Mutating a minibinder against an enamine/imine deaminase

The surface this binder covered, on an enamine/imine deaminase from Alcaligenaceae, was mostly loop: a proline-rich stretch near the N-terminus, a segment running into a helix, and a histidine-phenylalanine-glycine patch later in the chain.

Target: MKTWEPRRLAPPAGHYAYAVQTGNLVYLSGVLPDLARGSDFAVQFGTCFERIEAILAEGGLDLSHLVQCTVYLSDITLWDEFNRLYRERLGAHRCARTVVPVGALHFGALIEVQAVAEAIPSTAA

Starting binder: SDEERLERLVERFASALEDPEAALYVRLQLEFYKEQGYTSAELARALRNAVRIMSKYTRLSREEIEEILREVEGLIERMAAEDRRRGGGGR

The 91-residue binder met this surface with helices 2 and 3 and nearby loops. All structures and binding outcomes here were computed, and none was measured. Each variant was built on the running best, initially the starting design, and compared with it.

1. The first variant combined E21D, in helix 2, with the loop mutation Y57K. E21 had rested against target G14, and Y57 against target F107 and G108. Predicted binding was about unchanged. D21 only grazed the target, K57 found no stable partner, and binder Y25 lost its hydrogen bond to the target P33 backbone. Neither original side chain seemed essential, but the starting design stayed the running best.

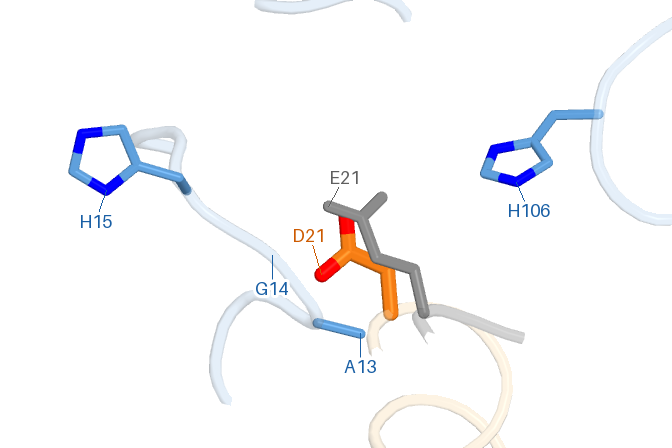
E21D near target A13, G14, H15 and H106, with the old side chain gray, the new one orange and target residues blue. Only one of the repeated predictions is pictured each time, with dashes for its possible hydrogen bonds; only those that persist from model to model count as bonds in the text.

2. D19L replaced a loop aspartate hydrogen-bonded to target H106, and L28R a helix 2 leucine lying against target A13. The pair was predicted to impair binding severely, and no reliable bound arrangement emerged. Leucine cannot make that hydrogen bond, and arginine brings a long, charged side chain to a small nonpolar patch, so either could have been responsible.

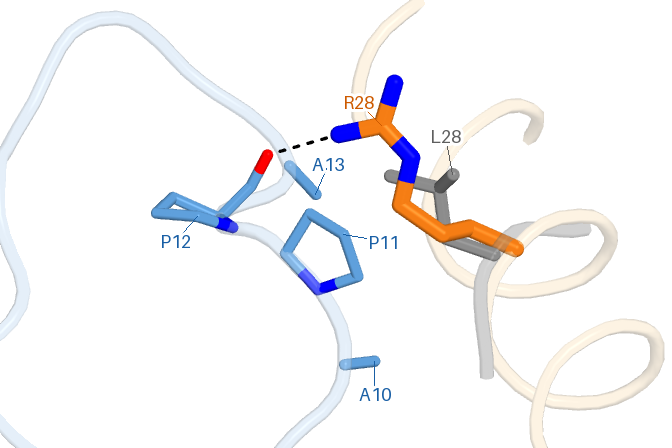
L28R with target A10, P11, P12 and A13.

3. In helix 3, A50N changed a residue that only brushed target L35 and A36, while M54D changed one packed against target F107. This variant was far inferior by the score and could not be placed with confidence. Both mutations put polar groups beside hydrophobic surface, where shedding water, especially from aspartate, would probably be costly.

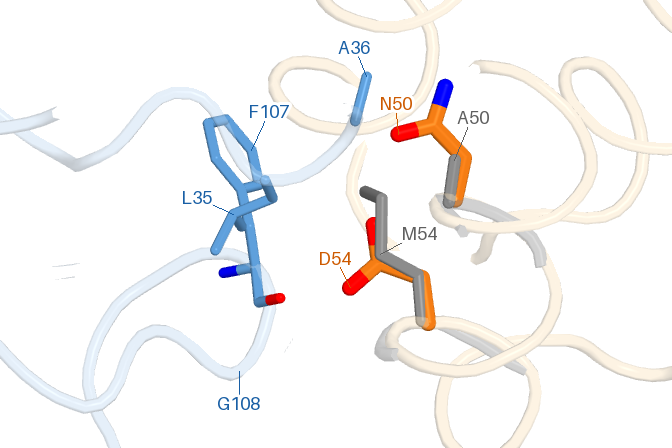
M54D and A50N, laid onto the earlier design's pose, with target L35, A36, F107 and G108.

4. F32Y added a hydroxyl to the helix 2 ring that lay across target R8, L9 and A10, and M54T shortened the side chain touching target F107. Predicted binding was much weaker, with an uncertain pose. The hydroxyl may have fitted poorly, or the short, branched threonine may have fallen short of F107.

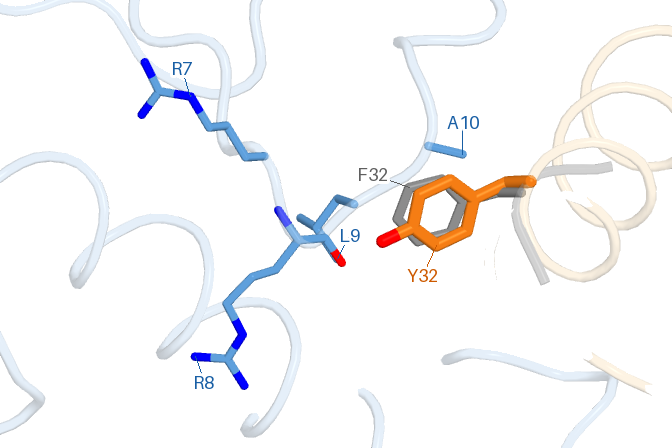
F32Y with target R7, R8, L9 and A10.

5. Next came Q29R in helix 2 and N49H in helix 3. Q29 had been marginally in touch with target A10, D34 and R51; N49 had hydrogen-bonded to the target A36 backbone and packed against A36 and G38. The mutations were expected to hurt, and left no dependable pose. Arginine may have been repelled by target R51, and a histidine ring may not have reproduced asparagine's backbone bond.

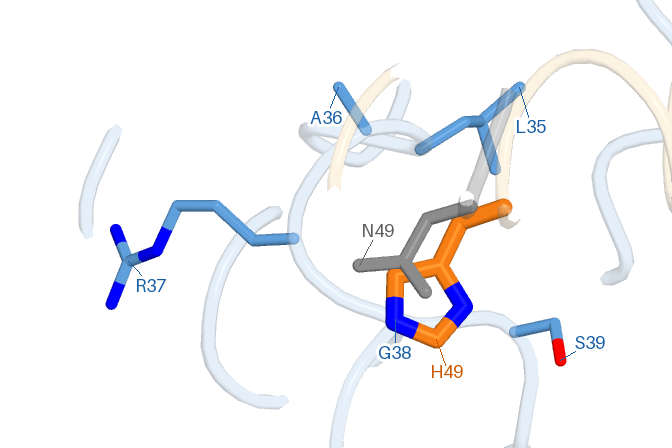
N49H with target L35, A36, R37, G38 and S39.

6. F32L and Y57H altered the aromatic residues covering target R8 to A10 and target F107 and G108, respectively. The combination was predicted to be damaging, and its position on the target was unclear. Since position 57 had accepted lysine in variant 1, suspicion fell more on losing the broad, flat ring at 32, though this was not tested alone.

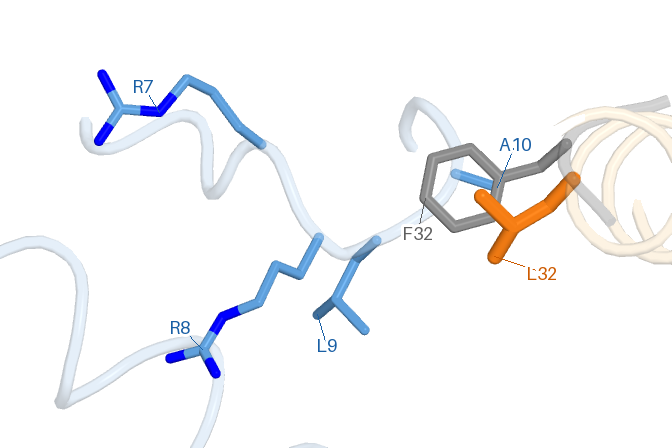
F32L with target R7, R8, L9 and A10.

7. L28I rearranged the side chain touching target A13, and was paired with Q29R, at the position loosely facing target A10, D34 and R51. Binding was predicted to be far weaker, without a trustworthy pose. Arginine at 29 had now appeared in two inferior variants, consistent with repulsion from R51, although isoleucine's branch near the backbone could also have disturbed the helix.

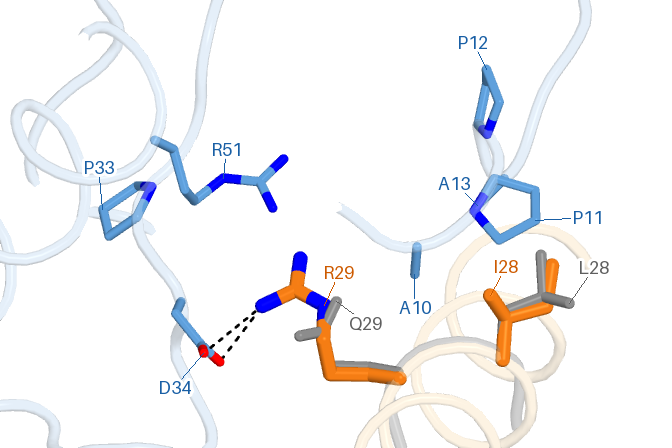
Q29R and L28I with target A10 to A13, P33, D34 and R51.

8. D19V changed the binder's hydrogen-bond partner for target H106. Y25I changed a helix 2 tyrosine that bonded to the backbone of target P33 and L35 and leaned on F107. Together they were expected to hurt badly, and the model settled on no convincing complex. Neither new side chain can hydrogen-bond, and isoleucine lacks tyrosine's reach, so several anchoring contacts were probably lost at once.

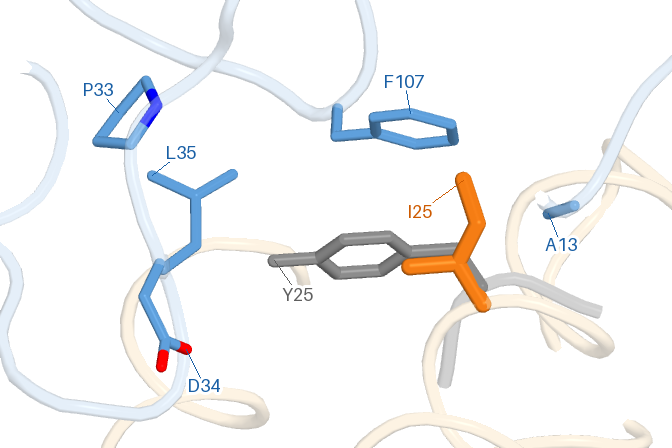
Y25I with target A13, P33, D34, L35 and F107.

9. D19L, at the contact with target H106, returned alongside A46E, at a helix 3 position that skimmed target A36. The result was much inferior by the score, again with no secure placement. Every nonpolar replacement of D19 had accompanied a large predicted loss, suggesting its hydrogen bond mattered, but glutamate could also have crowded A36.

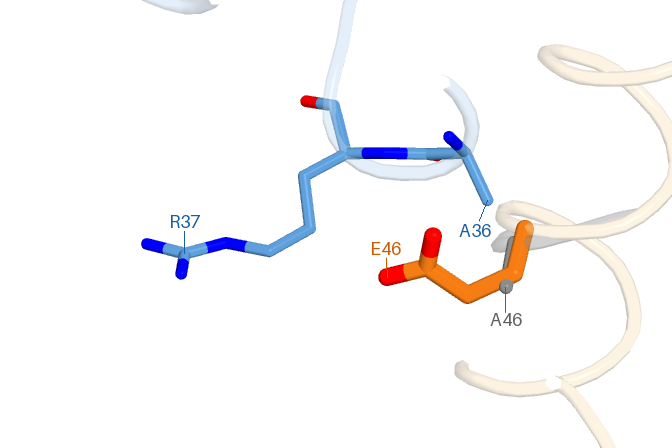
A46E with target A36 and R37.

10. F32A removed the ring lying on target R8, L9 and A10, and Y57L the ring on target F107 and G108. This was predicted to impair binding, and the pose was unresolved. Alanine probably left much of that first loop uncovered; leucine's share of the effect could not be separated.

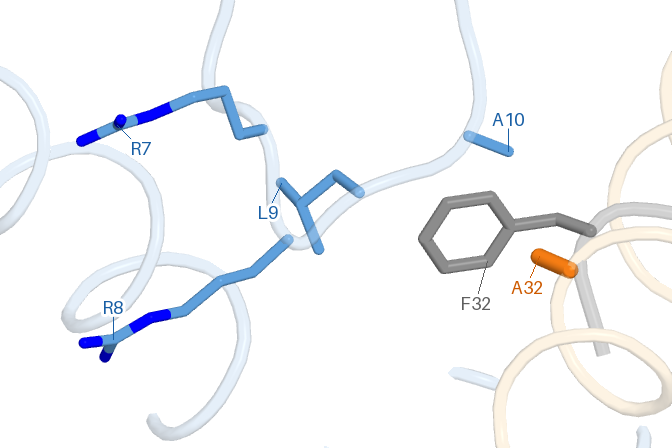
F32A with target R7, R8, L9 and A10.

11. A46G and A50I changed two helix 3 alanines, the first just touching target A36 and the second just touching L35 and A36. The pair was predicted to improve binding greatly and became the running best. I50 packed against A36, while G46 still made only glancing contact. Isoleucine plausibly filled a hydrophobic gap, and glycine may have allowed a closer approach, but neither was tried alone.

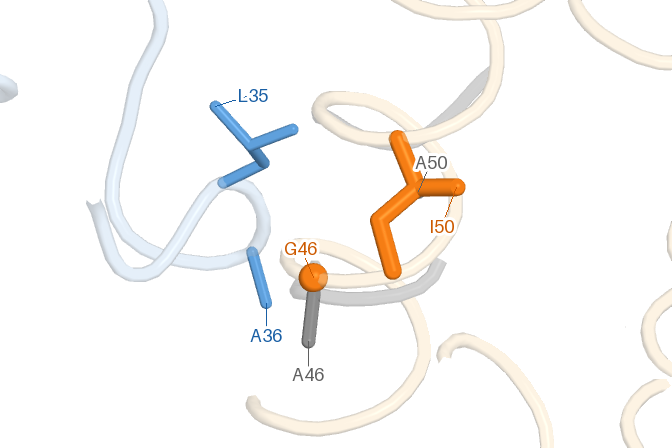
A50I and A46G with target L35 and A36.

12. With G46 and I50 carried forward, F32D put a charge in place of the ring on target R8 to A10, and G46A restored the methyl group near target A36. Predicted binding was far weaker. D32 touched only A10, with no salt bridge to target R8. A46 remained a marginal contact, and binder Y33 gained packing against target D34. The reduced loop coverage was the likelier cause, though the reversion may have contributed.

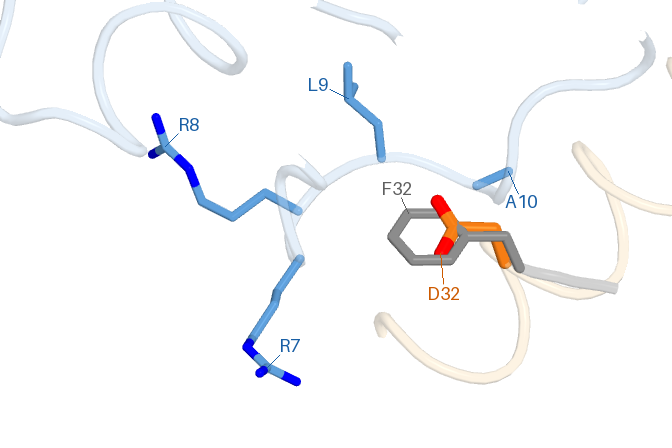
F32D with target R7, R8, L9 and A10.

13. G46M and M54F enlarged two helix 3 residues, one barely reaching target A36 and the other resting on target F107. They were predicted to be damaging. M46 packed on A36, F54 on F107, and binder Y33 on target D34. However, binder Y25 lost its bond to target P33, and binder N49 and I53 lost contact with target G38 and G108, respectively. The extra bulk may have pushed the helix away.

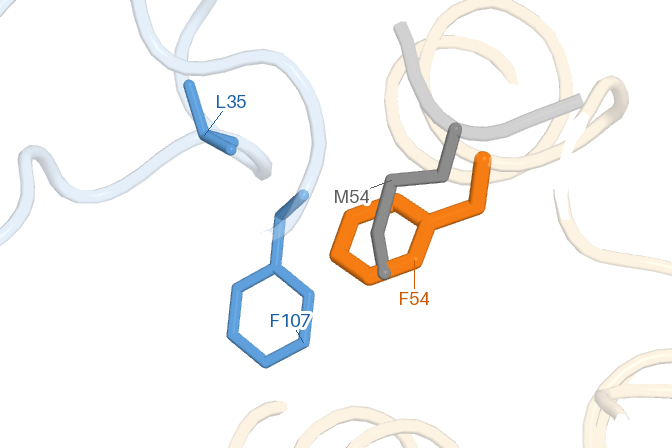
M54F with target L35 and F107.

14. L24H and L28F placed rings in helix 2, where L24 had touched target A13 and L28 now touched both P11 and A13. The variant was far inferior by the score. H24 still met A13, but F28 had no lasting contact. Binder D19 and E21 gained packing on target H106, while binder Y25 and Q29 lost hydrogen bonds to target P33 and D34. The rings probably shifted the helix along this shallow loop.

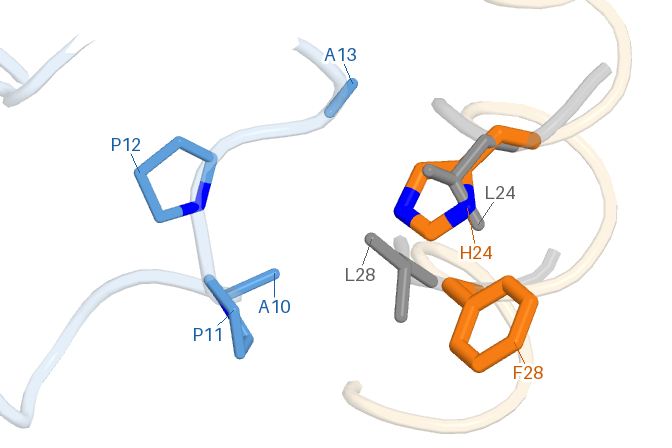
L28F and L24H with target A10, P11, P12 and A13.

15. Q29E and Y33H changed two helix 2 residues that both hydrogen-bonded to target D34 in the running best; Y33 also packed on target A36. The mutations were predicted to be advantageous, giving a new running best. E29 formed a salt bridge with target R51, despite lying near the like charge of D34, and H33 kept the D34 bond. Binder E21 and Y25 added packing on target H106 and L35, respectively. The salt bridge would fit the earlier results with arginine, though histidine may have shared the credit.

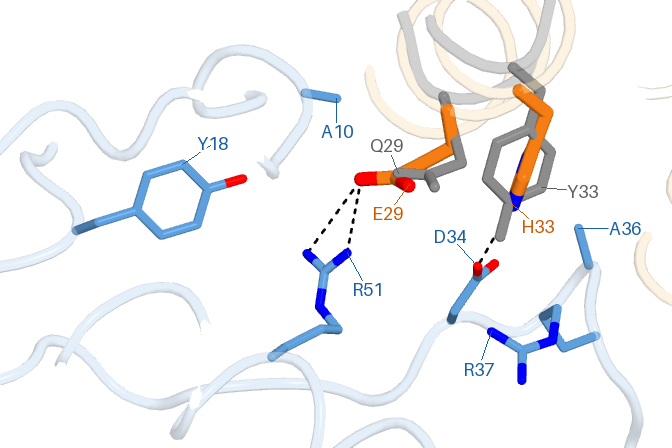
Q29E and Y33H with target A10, Y18, D34, A36, R37 and R51.

16. On that background, L28N changed the leucine against target P11 and A13, and L30F a helix 2 residue at the edge of target A36. Both together were predicted to be tolerated, with no clear gain, so the running best stayed. N28 packed on P11 and hydrogen-bonded to its backbone, perhaps offsetting the lost A13 contact. F30 had no consistent target contact, and binder I50 gained packing on target L35.

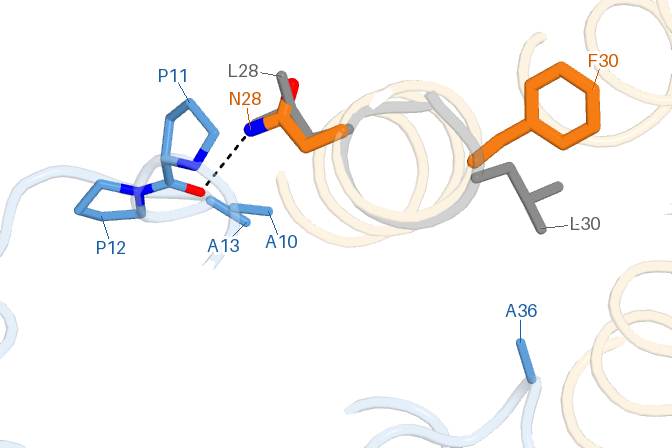
L28N and L30F with target A10 to A13 and A36.

The overall best was variant 15, carrying Q29E, Y33H, A46G and A50I. It had a confidently modelled interface and much stronger predicted binding than the start.

Final binder: SDEERLERLVERFASALEDPEAALYVRLELEFHKEQGYTSAELARGLRNIVRIMSKYTRLSREEIEEILREVEGLIERMAAEDRRRGGGGR

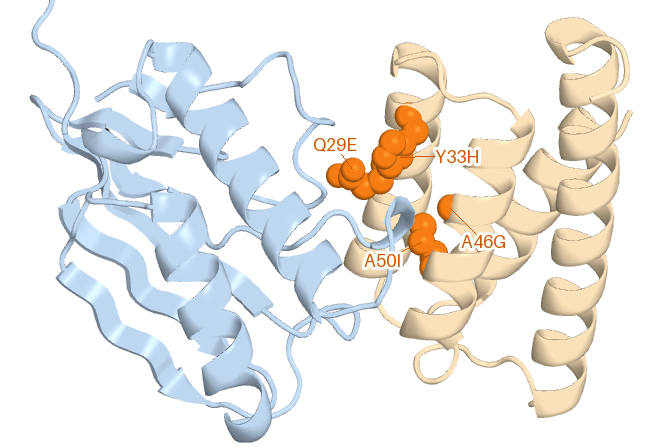
The final complex, with the target pale blue, the binder pale orange and side chains that differ from the start as orange spheres.

Because mutations came in pairs, the preferences at single positions remain inferences. In helix 2, the predictions favored phenylalanine at 32 across target R8 to A10, tyrosine at 25 reaching the target P33 and L35 backbone, an acid at 29 facing target R51, and a hydrogen-bonding residue at 33 for target D34. Position 28 suited leucine or asparagine, and loop position 19 an aspartate for target H106. In helix 3, they favored glycine at 46 with isoleucine at 50 beside target A36, asparagine at 49 for its backbone, and methionine at 54 on target F107. Positions 21 and 57 looked more forgiving. The predictions argued against replacing F32 or Y25, and against arginine at 29, nonpolar residues at 19, rings at 24 and 28 together, large side chains at 46, and short polar or bulky aromatic residues at 54.